# Editing a nanobody against a nuclear transport factor 2 family protein

The surface covered by this nanobody combined nonpolar side chains on the target's strands and a helix with polar and charged groups in the surrounding loops. The target was a nuclear transport factor 2 family protein from Nocardiopsaceae, possibly a single domain of it. Structures were predicted, and the binding outcomes were computed from their interfaces rather than measured.

Target sequence: MTVEKEAGPRLDVDTLRHAVEDRDSEAMLSLFTEDAEYELINRNAPPGSPHALHGREEIGAAVRDVFSRDMTHELVSVVIEEDHAAYEELCTYPDGSRVLAIAMLDLTDGRIASCRTIEAWDE

Starting nanobody: QVQLQESGGGLVQAGGSLRLSCAASGNVRSNMVYGWYRQAPGKERELVASISSGGRTKYADSVKGRFTISRDNAKNTVYLQMNSLKPEDTAVYYCAAQRGGLFVIFRTDTKYYDYWGQGTQVTVSS

Predicted starting complex, target first:
């Protein structure tokens, strides 16, 4: 009798790509734990005063706002480990202006328990 | 750069209405977040209302229910509809703008706004 060690579930990259590239807010939210923590760092939310969202309700409101905009989203790259992941997203407005975001993720059972995102945009 | 020009200020009786406009020109981009600030004599400039690129809004408690911010992206113009005006609304009103990322952050500190208009006077008589 062979006892097999199963790896824990990993981030569902196929769902992530669909959610990002098709702007599917419900698919995106399905990747988060219910009590997930989200932290945003950018020019308007520097490391000394970051912007935080708590739980799926607040994260959902923010995601729905972003995905409602007339933008294209590309999942540029993804790095996956058992308890961590990172992904890079490039978002483009119709006027060609861009936002680049990189997210660092801590996972619980393959779902995002905490997320820290850094953004930069065209001036 | 981005230039902002306010218009629509003036003298109005208490209880009246005014509509302010802010025309943006220059290197205007889709990720612009706009705000209206006001400054009464001897007071600090304070946020009145702001509006994101996606249309989300935030209002100061003192103006909720009376003021409405809106934007017309085709005309690069932001509006502030001011109803039920009170003498304490008397101030110079400034249009301000910043660029933003994906998530909207409604900061009240003026240091987050890179572009400012020259202001338009609103005077509400009792």
């Amino acid at each position: 009798m062979t006892v097999e060690k199963e790896a824990g579930p990993r981030l569902d990259v196929d769902t992530l790509r669909h959610a990002v590239e098709d702007r599917d807010s419900e698919a995106m939210l399905s990747l988060f734990t219910e009590d997930a923590e989200y932290e945003l760092i950018n020019r308007n939310a520097p490391p000394g005063s970051p912007h935080a969202l708590h739980g799926r309700e607040e994260i959902g409101a923010a995601v729905r706002d972003v995905f409602s905009r007339d933008m294209t989203h590309e999942l540029v790259s993804v790095v996956i480990e058992e308890d961590h992941a990172a992904y890079e997203e490039l978002c483009t407005y119709p006027d060609g202006s861009r936002v680049l975001a990189i997210a660092m993720l801590d996972l619980t059972d393959g779902r995002i328990a905490s997320c820290r995102t850094i953004e930069a945009w065209d001036e | 750069q981005v230039q902002l020009q306010e218009s629509g200020g003036g003298l109005v009786q208490a209880g009246g209405s005014l509509r302010l406009s802010c025309a943006a020109s220059g290197n205007v981009r889709s990720n612009m977040v706009y705000g209206w600030y006001r400054q009464a004599p001897g007071k600090e400039r304070e946020l009145v209302a702001s509006i994101s690129s996606g249309g989300r809004t935030k209002y100061a408690d003192s103006v909720k229910g009376r003021f409405t911010i809106s934007r017309d992206n085709a005309k690069n113009t932001v509006y502030l509809q001011m109803n039920s005006l009170k003498p304490e609304d008397t101030a110079v009103y400034y249009c301000a703008a910043q660029r933003g990322g994906l998530f909207v952050i409604f900061r009240t500190d003026t240091k987050y706004y890179d572009y400012w208009g020259q202001g338009t006077q609103v005077t509400v008589s009792s």

Residues are numbered sequentially along each chain, without an antibody numbering scheme. Every edit was made in the binder, and each variant was built from and compared with the current lead, initially the starting nanobody.

## 1. Positions 56 and 58

The first variant changed R to I at position 56 and K to Y at position 58, both in CDR2. R56 had rested against target D65, while K58 had no stable contact.

Predicted binding was stronger, and the variant became the current lead. I56 still packed against D65, Y58 made no lasting contact, and binder I105 lost its packing with target N44. Position 56 evidently needed no positive charge, but the contacts did not explain the gain.

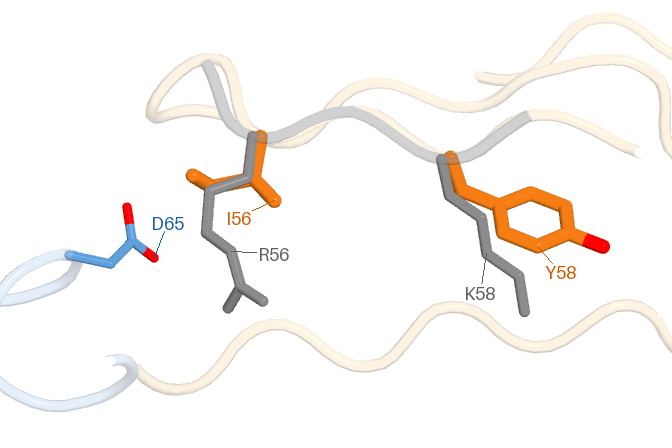
R to I at position 56 and K to Y at position 58 near target D65, with old side chains gray, new ones orange and target residues blue. Here and below, any dashes link polar atoms that lie close in one sampled model; the description keeps to bonds found in a majority of the models.

## 2. Positions 102 and 105

In CDR3, the edits were L to K at position 102 and I to V at position 105. L102 had packed against target V66, M71, C91, V99 and E119, with backbone hydrogen bonds to R69 and E119. I105 had touched target L40 and H51.

Predicted binding was essentially unchanged, so neither edit was kept. K102 retained the backbone bonds and formed a salt bridge with target E89, but packed against only V66 and C91. V105 no longer reached L40. The new charge pairing may have offset the lost packing.

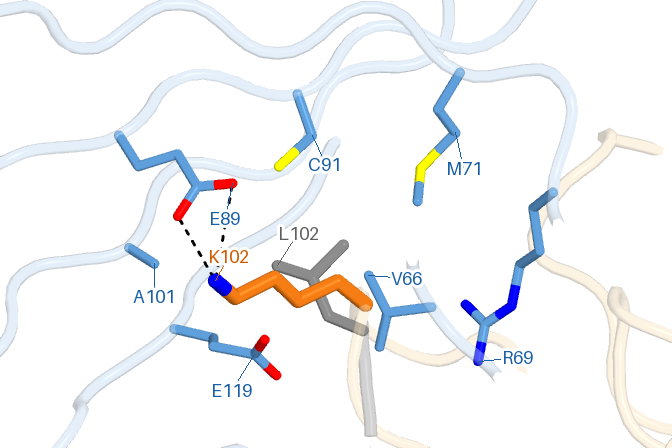
L to K at position 102, with target V66, R69, M71, E89, C91 and E119.

## 3. Positions 54 and 102

This variant combined G to S at position 54, in CDR2, with L to N at position 102. G54 had only grazed target D65 and R69, whereas L102 lay among V66, M71, C91 and V99.

It was a better predicted binder and became the current lead. S54 hydrogen-bonded to target D65. N102 kept the backbone bonds, packed against V66, C91 and V99, and hydrogen-bonded to target Y93, which lost its bond to binder S53. Either new polar side chain, or both, could have helped.

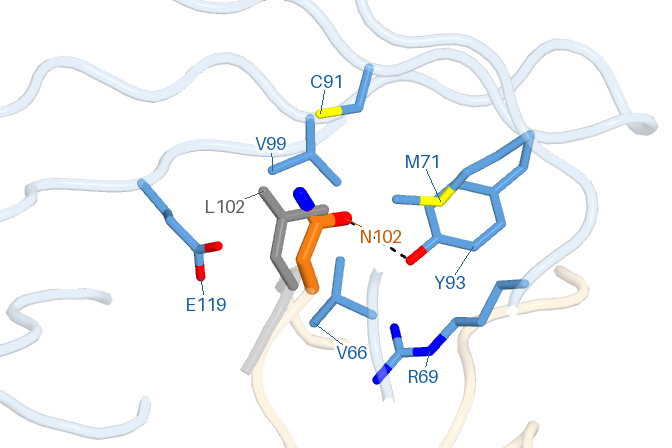
L to N at position 102, with target V66, R69, M71, C91, Y93, V99 and E119.

## 4. Positions 30 and 107

Next came S to T at position 30, in CDR1, and R to Y at position 107, in CDR3. S30 had hydrogen-bonded to target D95 through both side chain and backbone, and R107 to target S49 and the N44 backbone.

The pair was predicted to weaken binding greatly and was discarded. The binder shifted, leaving T30 and Y107 with only marginal contacts. Tyrosine lacks arginine's flexible reach and multiple hydrogen-bond donors, which may have freed the loop from its hold.

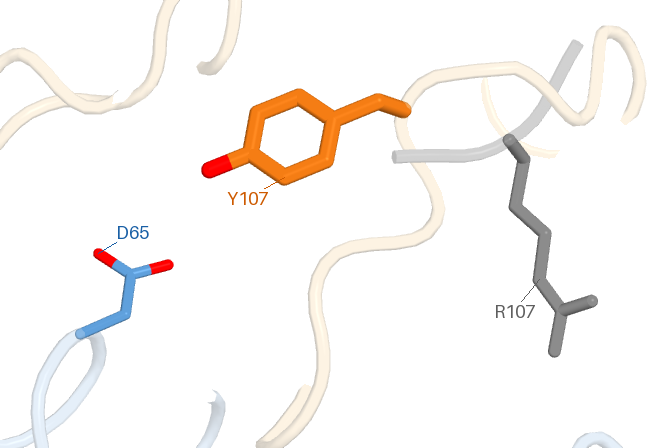
R to Y at position 107, with target D65 and the old binder superimposed on the new pose.

## 5. Positions 33 and 99

Here the edits were V to L at position 33, in CDR1, and R to H at position 99, in CDR3. V33 had no persistent target contact. R99 had packed against target W121 and E123 and bonded to N44 through its backbone.

Together they were predicted to boost binding, and this variant became the current lead. H99 preserved those contacts, and L33 stayed off the target. Binder N31 gained a hydrogen bond to target Y93, although N102 lost its packing with target C91. The histidine ring may have suited W121, or L33 may have adjusted the loops indirectly.

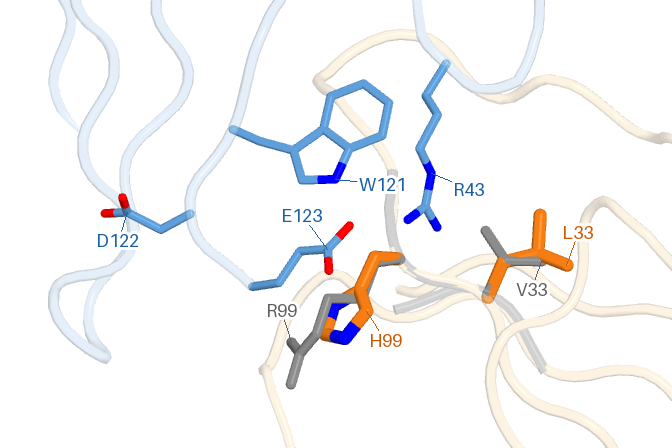
R to H at position 99 and V to L at position 33, with target R43, W121, D122 and E123.

## 6. Positions 54 and 114

S to N at position 54 was paired with D to W at position 114, in CDR3. S54 had hydrogen-bonded to target D65. D114 had formed a salt bridge with target R43, while sitting near the like-charged E123.

The result was a much poorer predicted binder and was set aside. N54 still bonded to D65, but W114 merely packed against R43. Losing the salt bridge probably cost more than was gained by removing the repulsion.

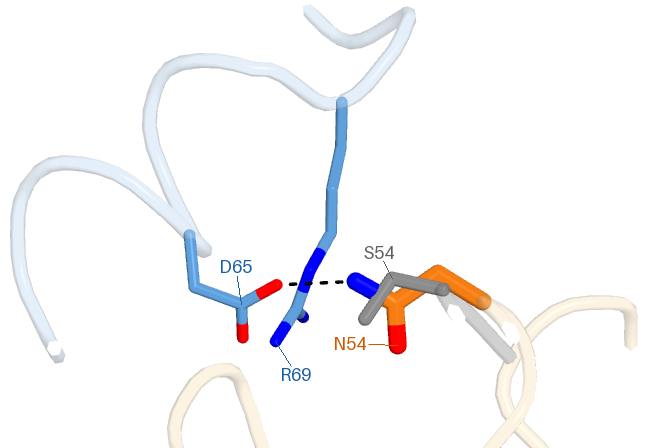
S to N at position 54, with target D65 and R69.

## 7. Positions 27 and 29

Both edits lay in CDR1: N to S at position 27 and R to H at position 29. N27 had brushed target E123, while R29 had packed against S97 and hydrogen-bonded to the E123 backbone.

Predicted binding was weaker, and the current lead stayed. S27 had no stable contact, and H29 packed against S97 and E123 without the hydrogen bond. Arginine's reach and charge probably suited this acidic end of the target better.

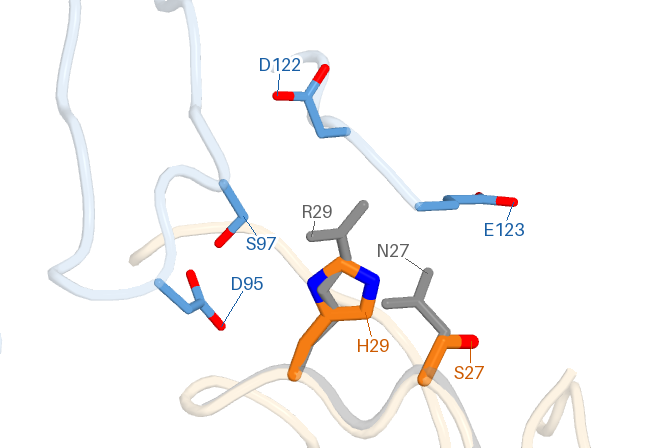
R to H at position 29 and N to S at position 27, with target D95, S97, D122 and E123.

## 8. Positions 101 and 112

This variant carried G to K at position 101 and Y to P at position 112, both in CDR3. G101 had lightly touched target R69, Y93, V99, E119 and W121, and Y112 had packed against N44 and P46.

It was expected to be a far weaker binder and was dropped. No reliable pose emerged. Lysine may have crowded the glycine's site, or proline may have distorted the loop.

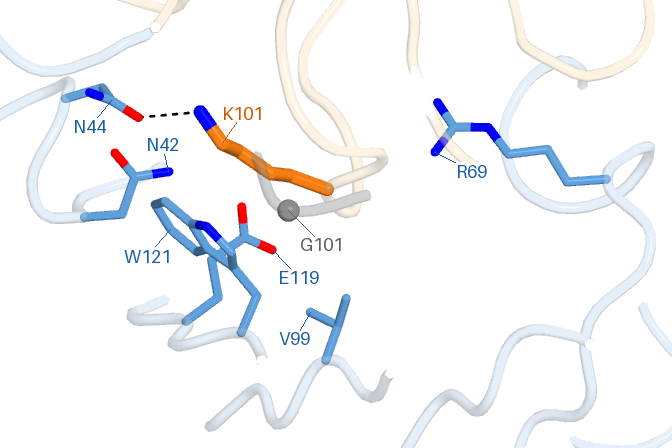
G to K at position 101, with target N42, N44, R69, V99, E119 and W121.

## 9. Positions 54 and 101

S to K at position 54 accompanied G to F at position 101. The serine had bonded to target D65, and the glycine had lain near R69 and W121.

These edits were predicted to diminish binding sharply and were not kept. The binder could not be placed with confidence, so contacts offered no explanation. A bulky ring at 101 may simply not have fitted.

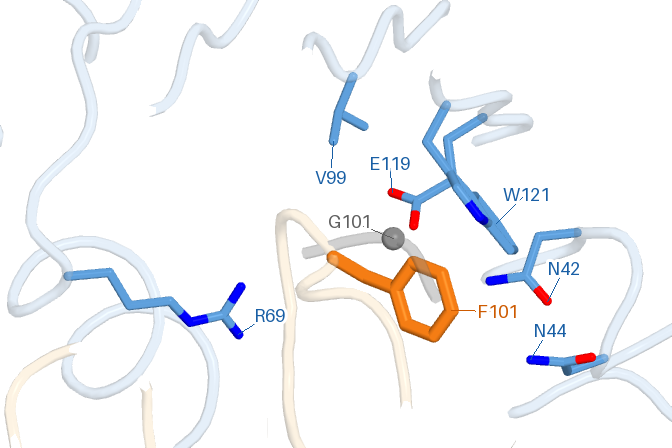
G to F at position 101, with target N42, N44, R69, V99, E119 and W121.

## 10. Positions 30 and 102

S to T at position 30 returned, now with N to H at position 102. S30 had bonded to target D95. N102 had packed against target V66 and V99 and hydrogen-bonded to R69, Y93 and E119.

Predicted binding was far weaker, leaving the current lead in place. T30 kept the D95 bonds this time, but H102 contacted only E119, and the binder H99 backbone lost its bond to target N44. This pattern suggested a poor fit for the rigid ring, though threonine's share was not isolated.

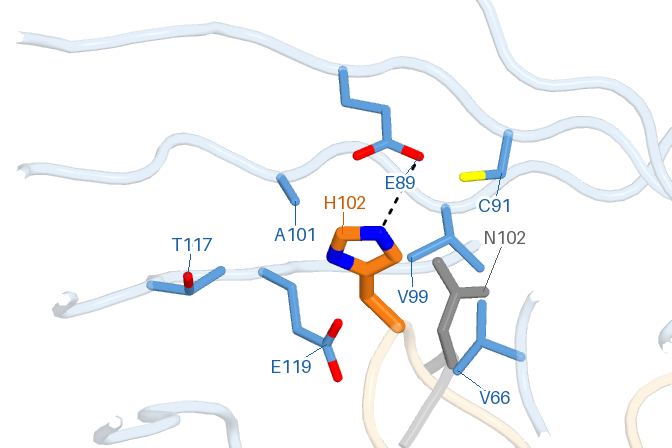
N to H at position 102, with target V66, E89, C91, V99 and E119.

## 11. Positions 101 and 112

The edits were G to I at position 101 and Y to F at position 112. G101 had skimmed target R69 and W121, and Y112 had rested on N44 and P46.

A much poorer predicted binder resulted, and it was discarded. In a shifted pose, I101 packed against W121 and bonded to R69 through its backbone, while F112 touched N44, A45 and H51. Binder S54 and N31 lost their hydrogen bonds to target D65 and Y93. Making room for isoleucine may have displaced the other loops.

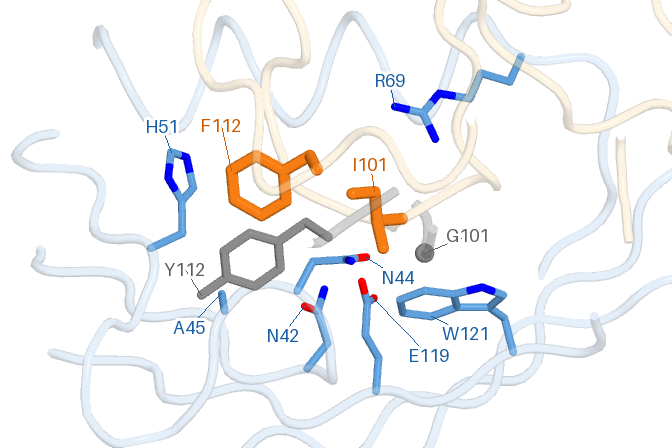
G to I at position 101 and Y to F at position 112, with target N44, A45, H51, R69 and W121.

## 12. Positions 102 and 105

N to P at position 102 was combined with I to V at position 105. The N102 backbone had bonded to target R69 and E119, and I105 had packed against L40 and H51.

The combination was predicted to weaken binding severely and was rejected. It gave no dependable pose. Valine had been tolerated alongside K102 in variant 2, so the likelier cause was proline, which restricts the backbone and has no amide hydrogen to donate.

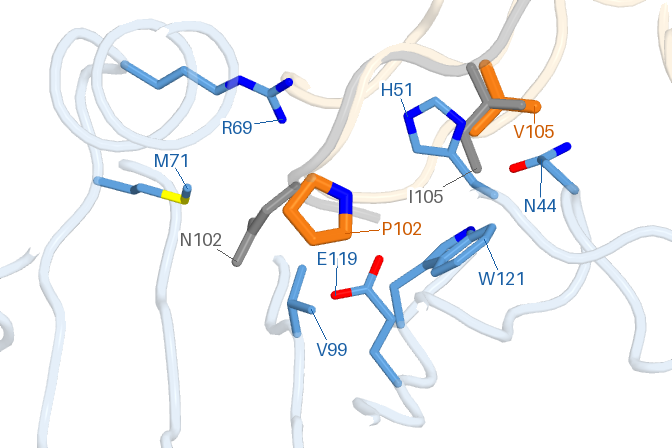
N to P at position 102 and I to V at position 105, with target H51, R69, M71, V99 and E119.

## 13. Positions 30 and 101

This variant changed S to D at position 30 and G to S at position 101. S30 had hydrogen-bonded to target D95, while G101 had made only glancing contacts around R69 and W121.

It was expected to be a much weaker binder and was not retained. D30 still bonded to D95 but brought like charges together. The S101 backbone bonded to R69, while binder N31 and H99 lost their bonds to target Y93 and N44. Repulsion, loss of glycine's flexibility, or both may have been responsible.

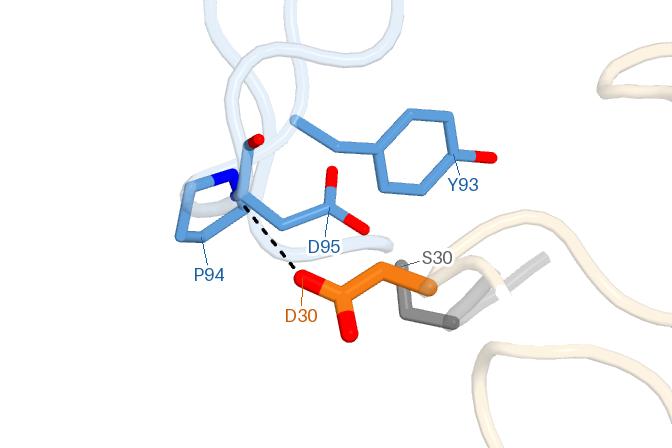
S to D at position 30, with target Y93, P94 and D95.

## 14. Positions 100 and 102

In CDR3, G to F at position 100 joined N to Q at position 102. G100 had grazed target N44 and W121, and the N102 side chain had bonded to Y93.

Predicted binding was much weaker, so the current lead remained. F100 made only slight contacts. Q102 kept the backbone bonds and packed against target V66, C91 and V99, but neither it nor binder N31 hydrogen-bonded to Y93. The longer amide may have been misaligned, or the phenylalanine may have strained the loop.

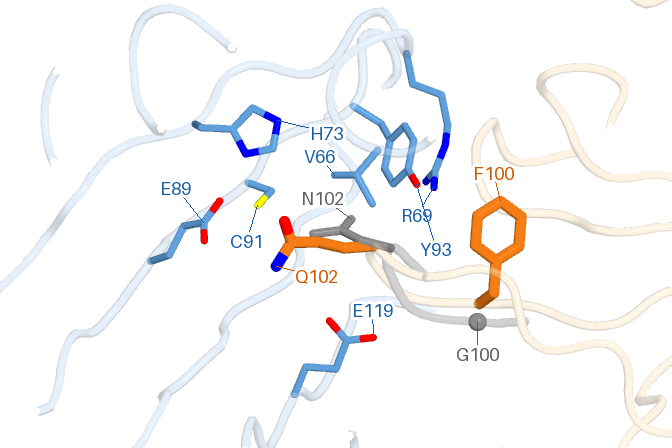
N to Q at position 102 and G to F at position 100, with target V66, R69, C91, Y93 and E119.

## 15. Positions 101 and 103

G to Y at position 101 was paired with F to R at position 103, also in CDR3. G101 had lain lightly against target R69 and W121, while F103 had nestled among Y38, L40, L53, A62 and V66.

The edits were predicted to diminish binding greatly and were discarded. No trustworthy pose was obtained. Burying a charge in that hydrophobic patch would probably have been costly, as might crowding position 101.

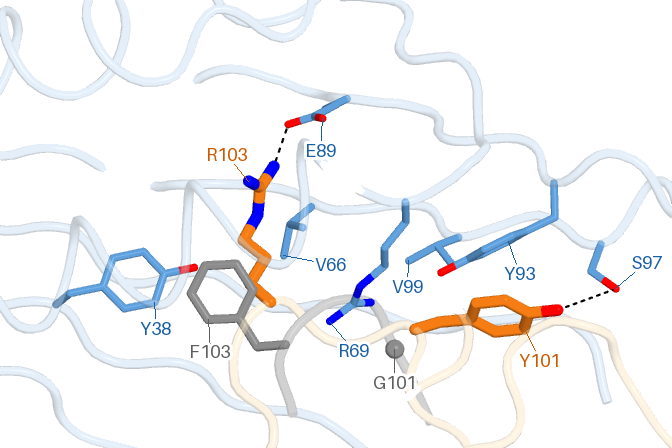
F to R at position 103 and G to Y at position 101, with target Y38, V66, R69, E89, Y93 and V99.

## The best design

Variant 5 was the best overall, carrying L33, S54, I56, Y58, H99 and N102. It was a far better predicted binder than the starting nanobody, with a confidently modelled interface.

Final nanobody: QVQLQESGGGLVQAGGSLRLSCAASGNVRSNMLYGWYRQAPGKERELVASISSSGITYYADSVKGRFTISRDNAKNTVYLQMNSLKPEDTAVYYCAAQHGGNFVIFRTDTKYYDYWGQGTQVTVSS

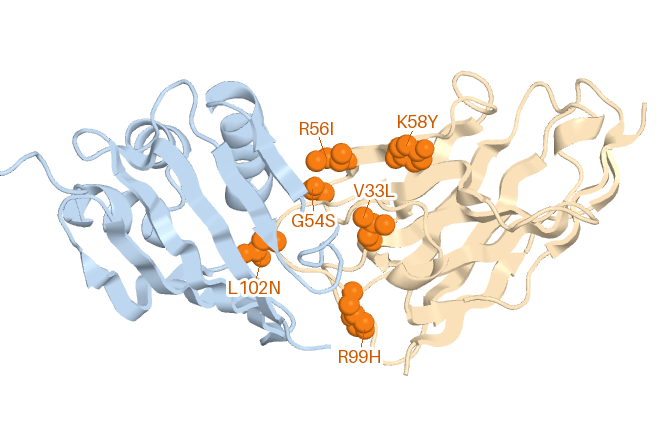
The whole final complex, with the target pale blue, the binder pale orange and side chains that differ from the start as orange spheres.

## What the target wants from a binder

The predictions favored an interface centered on CDR3: a hydrophobic ring at binder position 103 against target Y38, L40, L53, A62 and V66, supported by an aliphatic side chain at 105. Position 102 needed a backbone able to bond to target R69 and E119. Leucine and lysine were accommodated there, and the best design used asparagine, which also bonded to Y93.

Around this core, the favored binder had H99 against target W121, R107 bonding to N44 and S49, Y112 on N44 and P46, and D114 paired with R43. In the other loops, R29 reached target E123, N31 bonded to Y93, and the small hydroxyls of S30 and S54 bonded to D95 and D65.

The predictions argued most consistently against replacing G101, since every variant that did so fared far worse. They also disfavored designs with bulk at 100, proline, histidine or glutamine at 102, a charge at 103, an acid at 30, or loss of R29, R107 or D114. Because all edits came in pairs, these preferences remained inferences about the individual positions.